Designing a minibinder against a YolD-like protein

The target is a YolD-like family protein from Schinkia azotoformans.

Target sequence: MIKDRGTKKWVAMMLPEHVGMVKQSWKDAEKLPKPILDEQALEEIERSILEANETKSELIITYWENGAFKNIIGHVHSIITHQKAIRIEDKFEMRHTVKFSDIIDIRLN

Starting binder sequence: SPEENERTIRRLEAEARRIFRQQGLNATYDYMVRQYRQQPRSIKREMGRRFHRLLERLQRQAQ

Computed backbone of the complex, before any changes:
């Protein structure tokens, strides 16, 4: 049995406990609903973004996009306040703009 | 040249898929980051797009 020998970044791809999701019978053929986060989770996400931006820390960001959950590993490039979004730069120097409202979880890497 | 760049990207994508089958997603990610850093600037923009897309597909397969 082959074990994953890389960094632990992709262990965080499991949805966190604050996201209540009903299991689906088939994942690829069905869009997942956007979860509703409680106030504590939203406050922690906002705090993590501000802290990581100030400290230039690398983050693992889980977000919802078009019926699916996606991960980005990178650092905050900029905060776009008037669009209520952040721009994340990943290890491939690609920049991704993610709306605050689409972020499900953030963890320091 | 654009042709050389495409051959390089395809080779690295094939190797990444092989590493994924043998060692899993984290090892593949580390390989992709390492290879990206080694490339000349002229190839990095396209390689970054391709690696991001491949990583998304492999991520789905690992779940």
């Amino acid at each position: 049995m082959i074990k994953d020998r890389g960094t632990k970044k992709w262990v965080a791809m499991m949805l966190p406990e604050h996201v209540g999701m009903v299991k689906q019978s088939w994942k690829d053929a069905e869009k997942l609903p956007k979860p509703i986060l409680d106030e504590q989770a939203l406050e922690e996400i906002e705090r993590s973004i501000l802290e990581a931006n100030e400290t230039k820390s690398e983050l693992i960001i889980t977000y919802w996009e078009n019926g699916a959950f996606k991960n980005i590993i990178g650092h905050v490039h900029s905060i776009i306040t008037h669009q209520k979004a952040i721009r994340i730069e990943d290890k491939f120097e690609m920049r991704h703009t993610v709306k605050f409202s689409d972020i499900i979880d953030i963890r320091l890497n | 040249s654009p042709e050389e760049n495409e051959r390089t990207i395809r080779r690295l994508e094939a190797e990444a898929r092989r590493i994924f089958r043998q060692q899993g997603l984290n090892a593949t990610y580390d390989y992709m980051v390492r290879q990206y850093r080694q490339q000349p600037r002229s190839i990095k923009r396209e390689m970054g797009r391709r690696f991001h897309r491949l990583l998304e597909r492999l991520q789905r397969q690992a779940q």

Every structure and outcome here comes from computation, and none from an experiment.

The starting binder is our first template, and its second helix receives L25M and Y29R. As far as predicted binding goes, the pair is detrimental. Binder L25 rests against target W10 and hydrogen bonds to target D4 through its backbone, while M25 holds no lasting contact. Binder Y29 lies against target K9, W10 and I73, but R29 keeps only I73. The binder shifts, and its L55 and Q59 also leave W10, so lost packing around this tryptophan may explain the result.

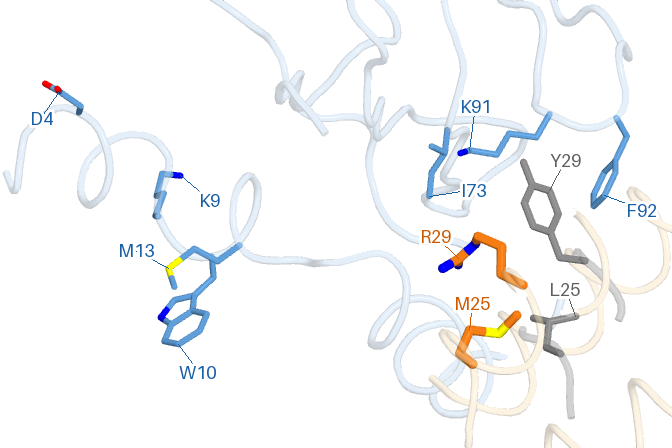
Y29R and L25M near target D4, K9, W10 and I73, with old side chains in gray, new ones in orange and target residues in blue. Only one of the repeated predictions is pictured each time, with dashes for its possible hydrogen bonds; only those that persist from model to model count as bonds in the text.

M32K with G48I versus the template: much weaker in the prediction. Binder M32, in helix 2, leans on target F92, and G48, in helix 3, grazes target F92 and M94. The variant cannot be placed reliably on the target. A charge beside the aromatic ring could be costly, as could bulk in place of glycine.

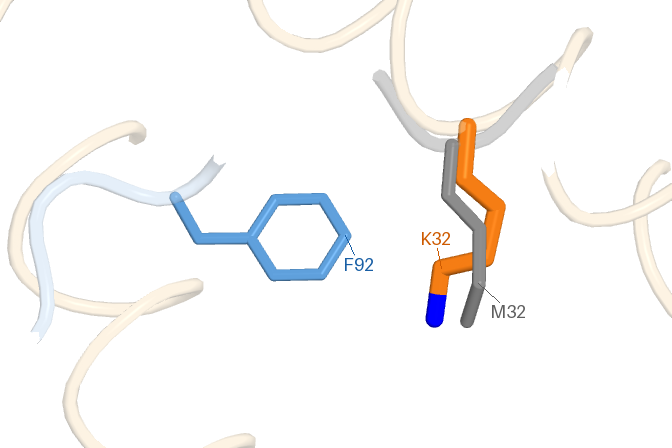
M32K beside target F92, with the variant overlaid on the template's pose.

The design with D30E and R49K is predicted to bind about the same. Both mutations conserve charge. Binder D30 only brushes target T7, and E30 has no consistent partner. In helix 3, K49 lies against target M94 as R49 does, although binder H52 loses touch with M94. The template stays.

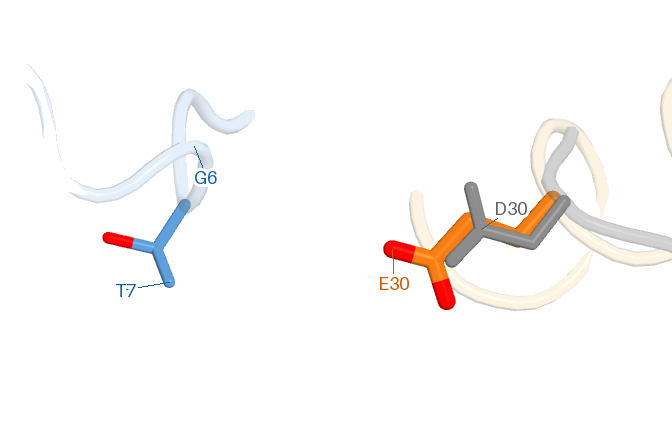
D30E near target G6 and T7.

If we introduce Y36N and Q59Y, we see much looser predicted binding. Binder Y36, in helix 2, covers target F92 and E93 and hydrogen bonds to the F92 backbone and to E93. The small N36 retains only the packing with F92. In helix 3, Y59 meets target V11 and M14 where Q59 meets W10, and the binder moves. Losing the ring at 36 is a plausible cause, though not an isolated one.

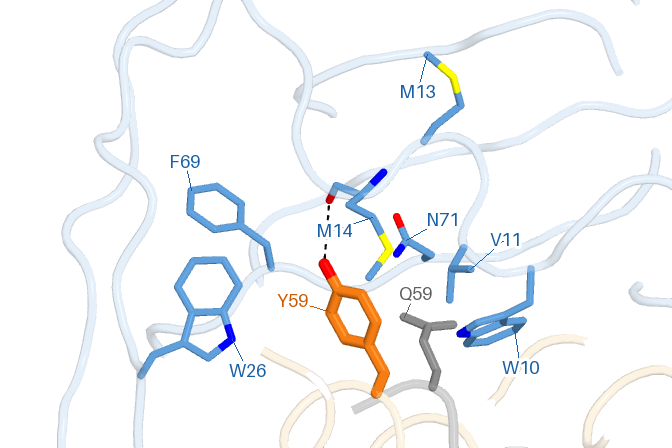
Q59Y among target W10, V11, M13 and M14.

For modelled binding, Y36L with R49Y is strongly detrimental. No dependable bound structure emerges. Leucine is hydrophobic but lacks the flat face that binder Y36 presents to target F92 and E93, and tyrosine replaces a flexible, charged side chain beside target M94. Either could be responsible.

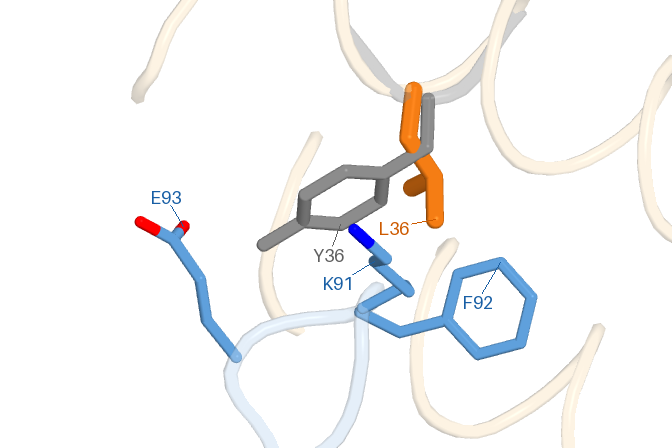
Y36L near target K91, F92 and E93, overlaid on the template's pose.

Compared with the template, Y36F with H52R is stronger in the prediction. Binder F36 gives up the tyrosine's hydrogen bonds but still covers target F92 and E93, suggesting that the ring matters more than the hydroxyl. In helix 3, H52 sits against target M94 and H96. The longer R52 keeps H96 and donates a hydrogen bond to the backbone of target N71. This design becomes the template.

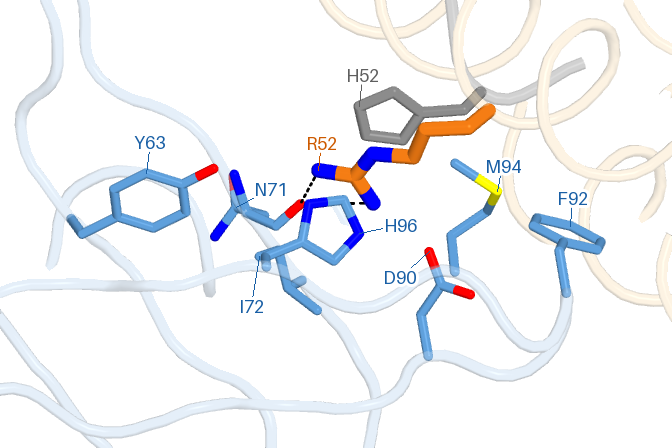
H52R among target N71, D90, M94 and H96.

The design with Y29H and Q61L is predicted to bind better. Binder H29 keeps the tyrosine's contact with target W10 but drops I73, and binder N26 now lies against target K9. Position 61, in helix 3, has no lasting target contact before or after. The contacts offer no clear explanation for the gain. Both mutations are carried forward.

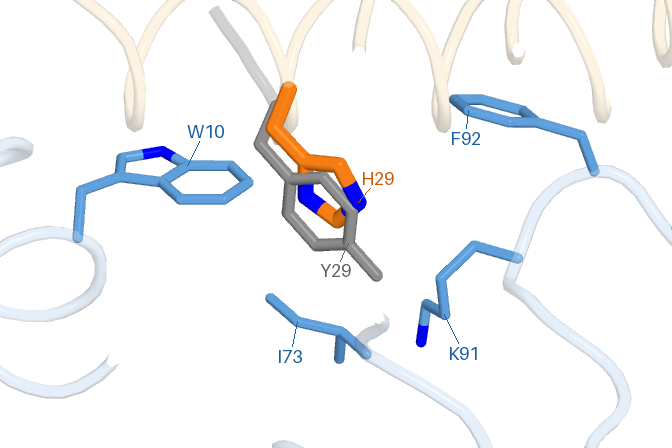
Y29H near target W10, I73, K91 and F92.

With L25A and H29E, we see much looser predicted binding. Both binder positions let go of target W10. E29 forms a salt bridge with target K91, but the binder shifts and its R52 loses the hydrogen bond to target N71. The new charge pair apparently cannot make up for what is lost.

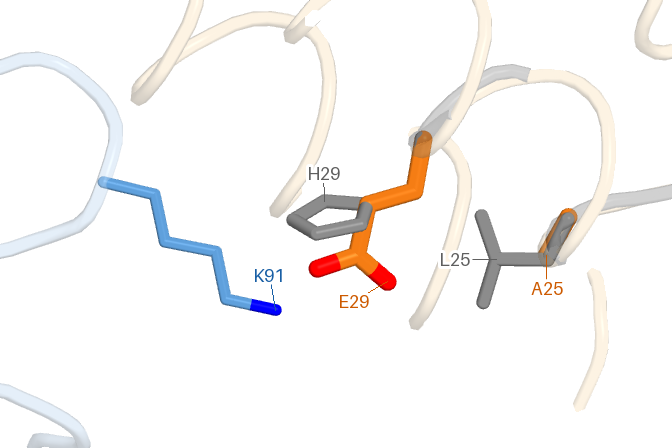
H29E and L25A with target K91, the old binder overlaid on the new pose.

As far as predicted binding goes, G24Y with R52L is very detrimental. Binder G24 sits in a loop with no regular target contact, while R52 engages target N71 and H96. The variant finds no trustworthy placement. A leucine side chain cannot hydrogen bond, and replacing a loop glycine may strain the binder's fold.

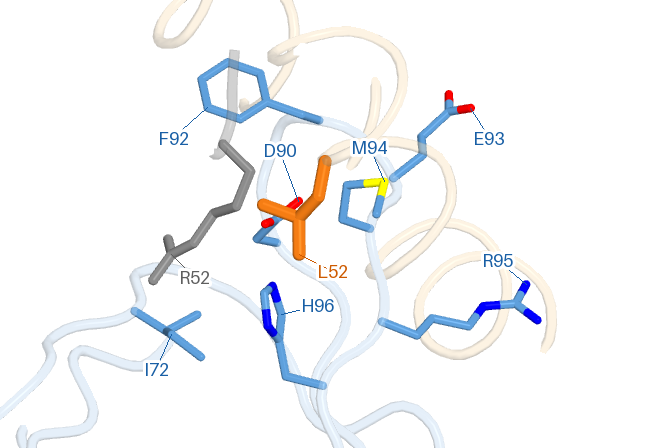
R52L near target D90, M94 and H96, overlaid on the template's pose.

R37K, K44E, R49T and L55W together versus the template: far weaker, as modelled. In the template, binder R37 is near the like-charged target K91, K44 skims target E93, R49 meets target M94, and L55 touches target W10 and F92. The variant's position is uncertain. An acid near E93 or an oversized tryptophan could hurt, but the mutations cannot be separated.

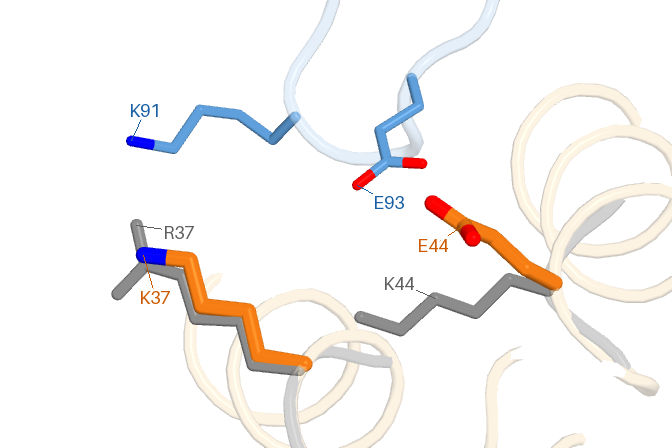
R37K and K44E near target K91 and E93, overlaid on the template's pose.

The design with R37E and E56A is predicted to bind worse. Binder E37, in helix 2, removes the positive charge near target K91 but gains no stable partner. In helix 3, A56 cannot make E56's salt bridge with target K70, and binder R52 loses its bond to the target N71 backbone. These losses probably outweigh any relief from repulsion.

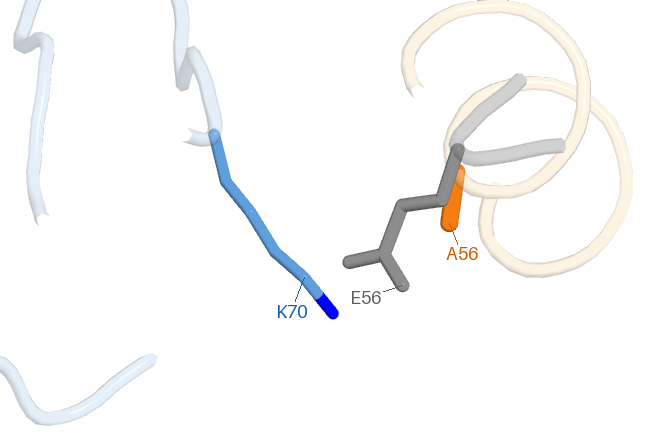
E56A beside target K70.

If we introduce N26D, D30A, F36L and E56D, predicted binding becomes much looser. Binder N26 rests on target K9 and W10, whereas D30 has no firm contact. The variant has no reliable bound arrangement. It again loses the ring over target F92 and E93, and the shorter D56 may struggle to reach target K70.

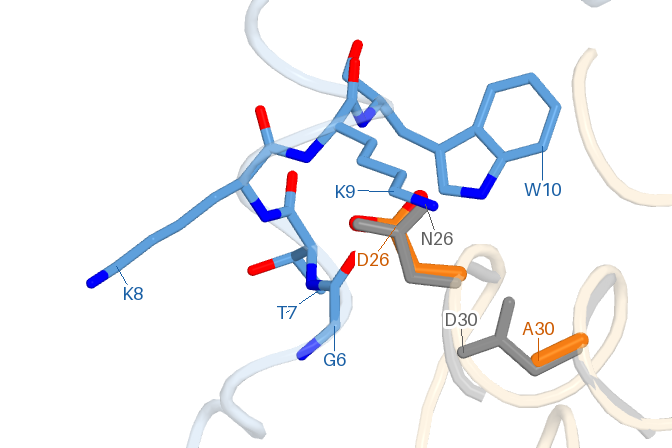
N26D and D30A near target G6, T7, K9 and W10, overlaid on the template's pose.

For computed binding, V33L with E56Q is strongly detrimental. Binder V33, in helix 2, fits against target K91 and F92, where leucine may be too long. Glutamine removes the charge that pairs with target K70. With no credible complex to inspect, both explanations remain tentative.

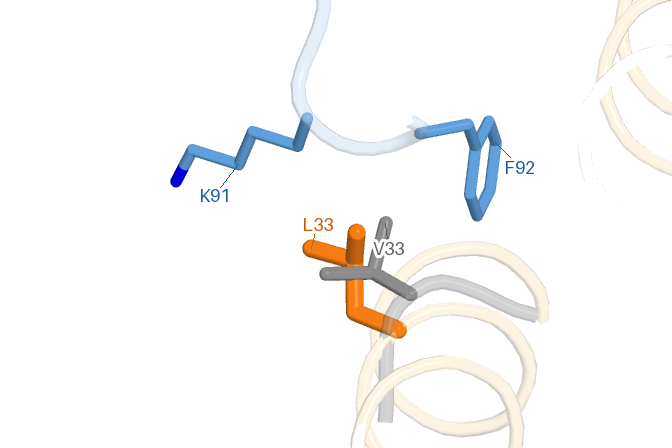
V33L beside target K91 and F92.

Against the template, V33L with G48R is much weaker in the prediction. Again the binder cannot be placed with confidence, this time with its E56 intact. That adds suspicion to L33, but arginine at binder position 48 could also crowd target F92 and M94.

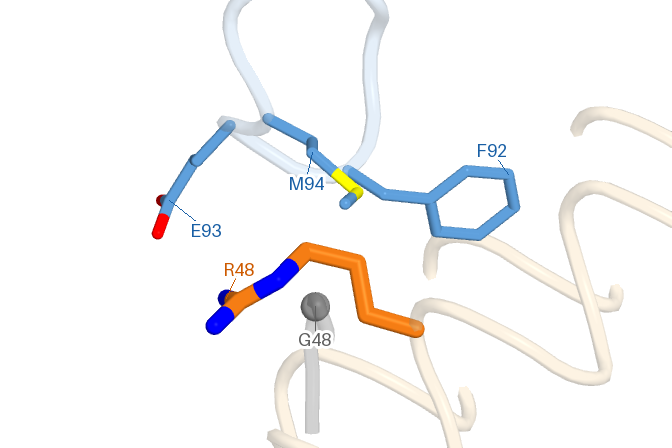
G48R near target F92, E93 and M94.

The design with E6H, L25V, R45P and L55Y is predicted to bind better. Binder positions 6, in helix 1, and 45, in helix 3, have no lasting target contact in either form. V25 loses L25's contact with target W10, and Y55 only skims target N71, I73 and F92, where L55 rests on W10 and F92. The binder shifts, and its H29 leaves W10 for target K91 and F92. This new seating may explain the gain, and it shows that W10 contact is dispensable. All four mutations enter the template.

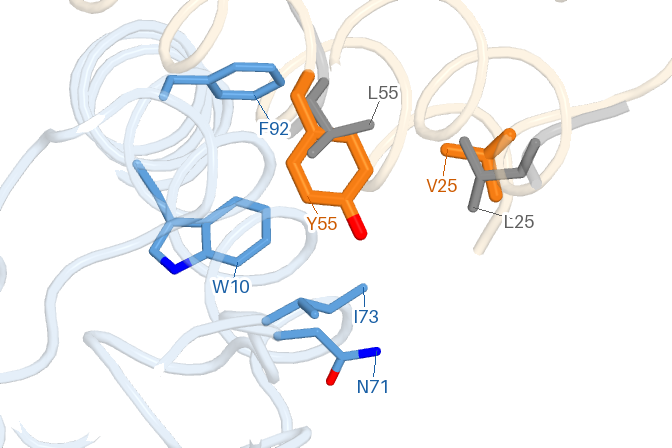
L55Y and L25V with target W10, N71, I73 and F92.

With M32Y, F36Y, R49I and Y55L, we see much looser predicted binding. These mutations alter binder residues around target F92, E93 and M94, and no convincing complex results. Y36 and L55 both occur in earlier templates, so a rigid ring at 32 or a branched side chain at 49 is a likelier suspect, though the setting has changed.

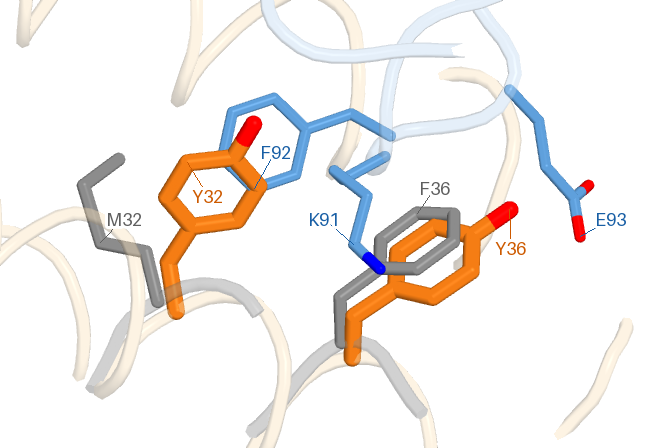
F36Y and M32Y near target K91, F92 and E93, overlaid on the template's pose.

As far as predicted binding goes, the set H29V, V33E, G48Q and R52L is very detrimental. The variant has no well-defined placement. It removes the H29 ring from target I73, K91 and F92, puts a charge beside F92, and enlarges binder G48. It also loses R52, which in this template both bonds to target N71 and forms a salt bridge with target D90.

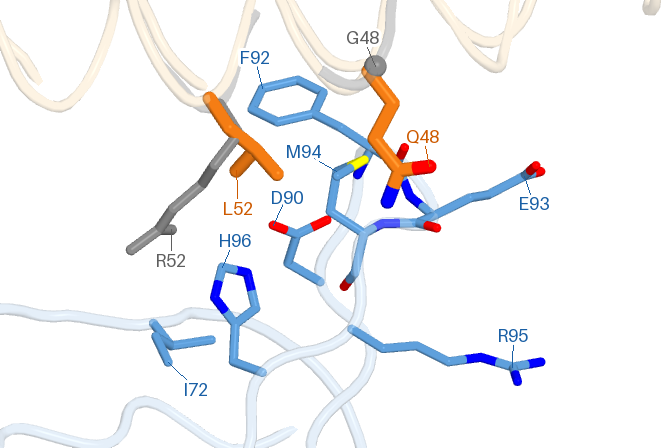
R52L and G48Q near target D90, F92, M94 and H96, overlaid on the template's pose.

R41D with G48Y versus the template: far weaker, as computed. Binder R41, in helix 3, forms a salt bridge with target E93, which aspartate would be expected to repel. Tyrosine adds bulk where binder G48 approaches target F92 and M94. The bound structure is too uncertain to distinguish these effects.

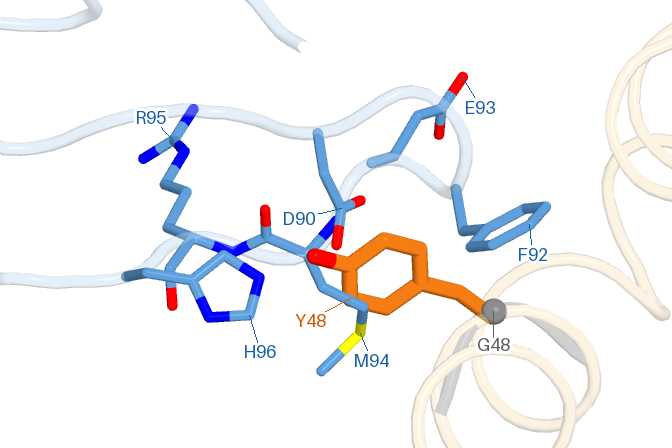
G48Y near target F92, E93 and M94.

The design with F36Y and R52S is predicted to bind about the same. Binder Y36 keeps its packing and regains hydrogen bonds to the target F92 backbone and E93. S52 gives up target N71 and H96, but hydrogen bonds to target D90 and touches F92 and M94. The binder shifts, bringing its E56 near the like-charged target E65. Gains and losses may cancel, and the template stays.

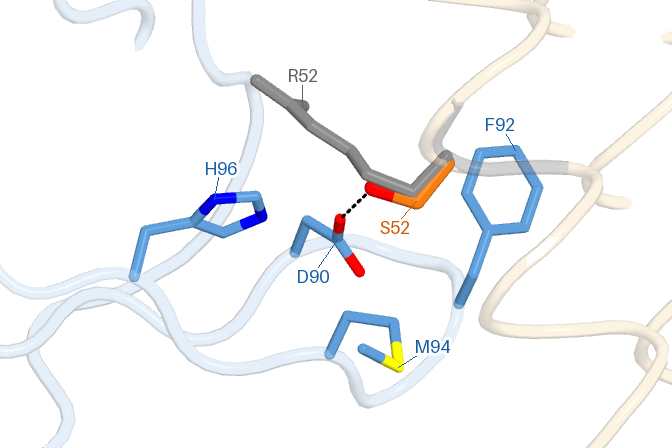
R52S near target D90, F92, M94 and H96, the old binder overlaid on the new pose.

The best design overall therefore carries E6H, L25V, Y29H, Y36F, R45P, H52R, L55Y and Q61L. It is predicted to bind far better than the start, with a confidently modelled interface.

Final binder sequence: SPEENHRTIRRLEAEARRIFRQQGVNATHDYMVRQFRQQPRSIKPEMGRRFRRLYERLQRLAQ

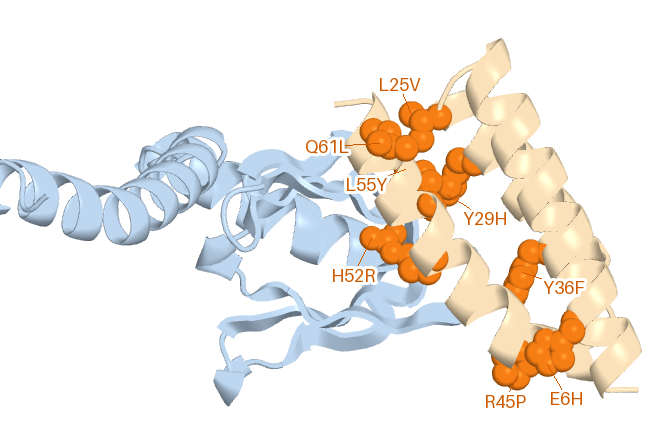
The final complex, with the target in pale blue, the binder in pale orange and side chains that differ from the start as orange spheres.

The predictions favor a binder that surrounds F92, in a target loop, with H29, M32, V33, F36 and F51. They favor a ring at binder position 29, methionine at 32, a compact valine at 33, and phenylalanine or tyrosine at 36. Beside target M94, they favor a long basic side chain at 49 and glycine at 48.

Around this core, the predictions favor polar partners: binder R41 for target E93, E56 for target K70, and arginine at 52 for target D90 and the N71 backbone, with serine tolerated alongside Y36. Binder Q59 and Q63 add hydrogen bonds to the target backbone at N71 and F69.

The predictions disfavor charges at binder positions 29, 32 and 33, enlarging 33 or 48, losing the ring at 36, leucine at 52, and disturbing the salt bridges of R41 and E56. Because every design changes several residues at once, these preferences are inferences from combinations.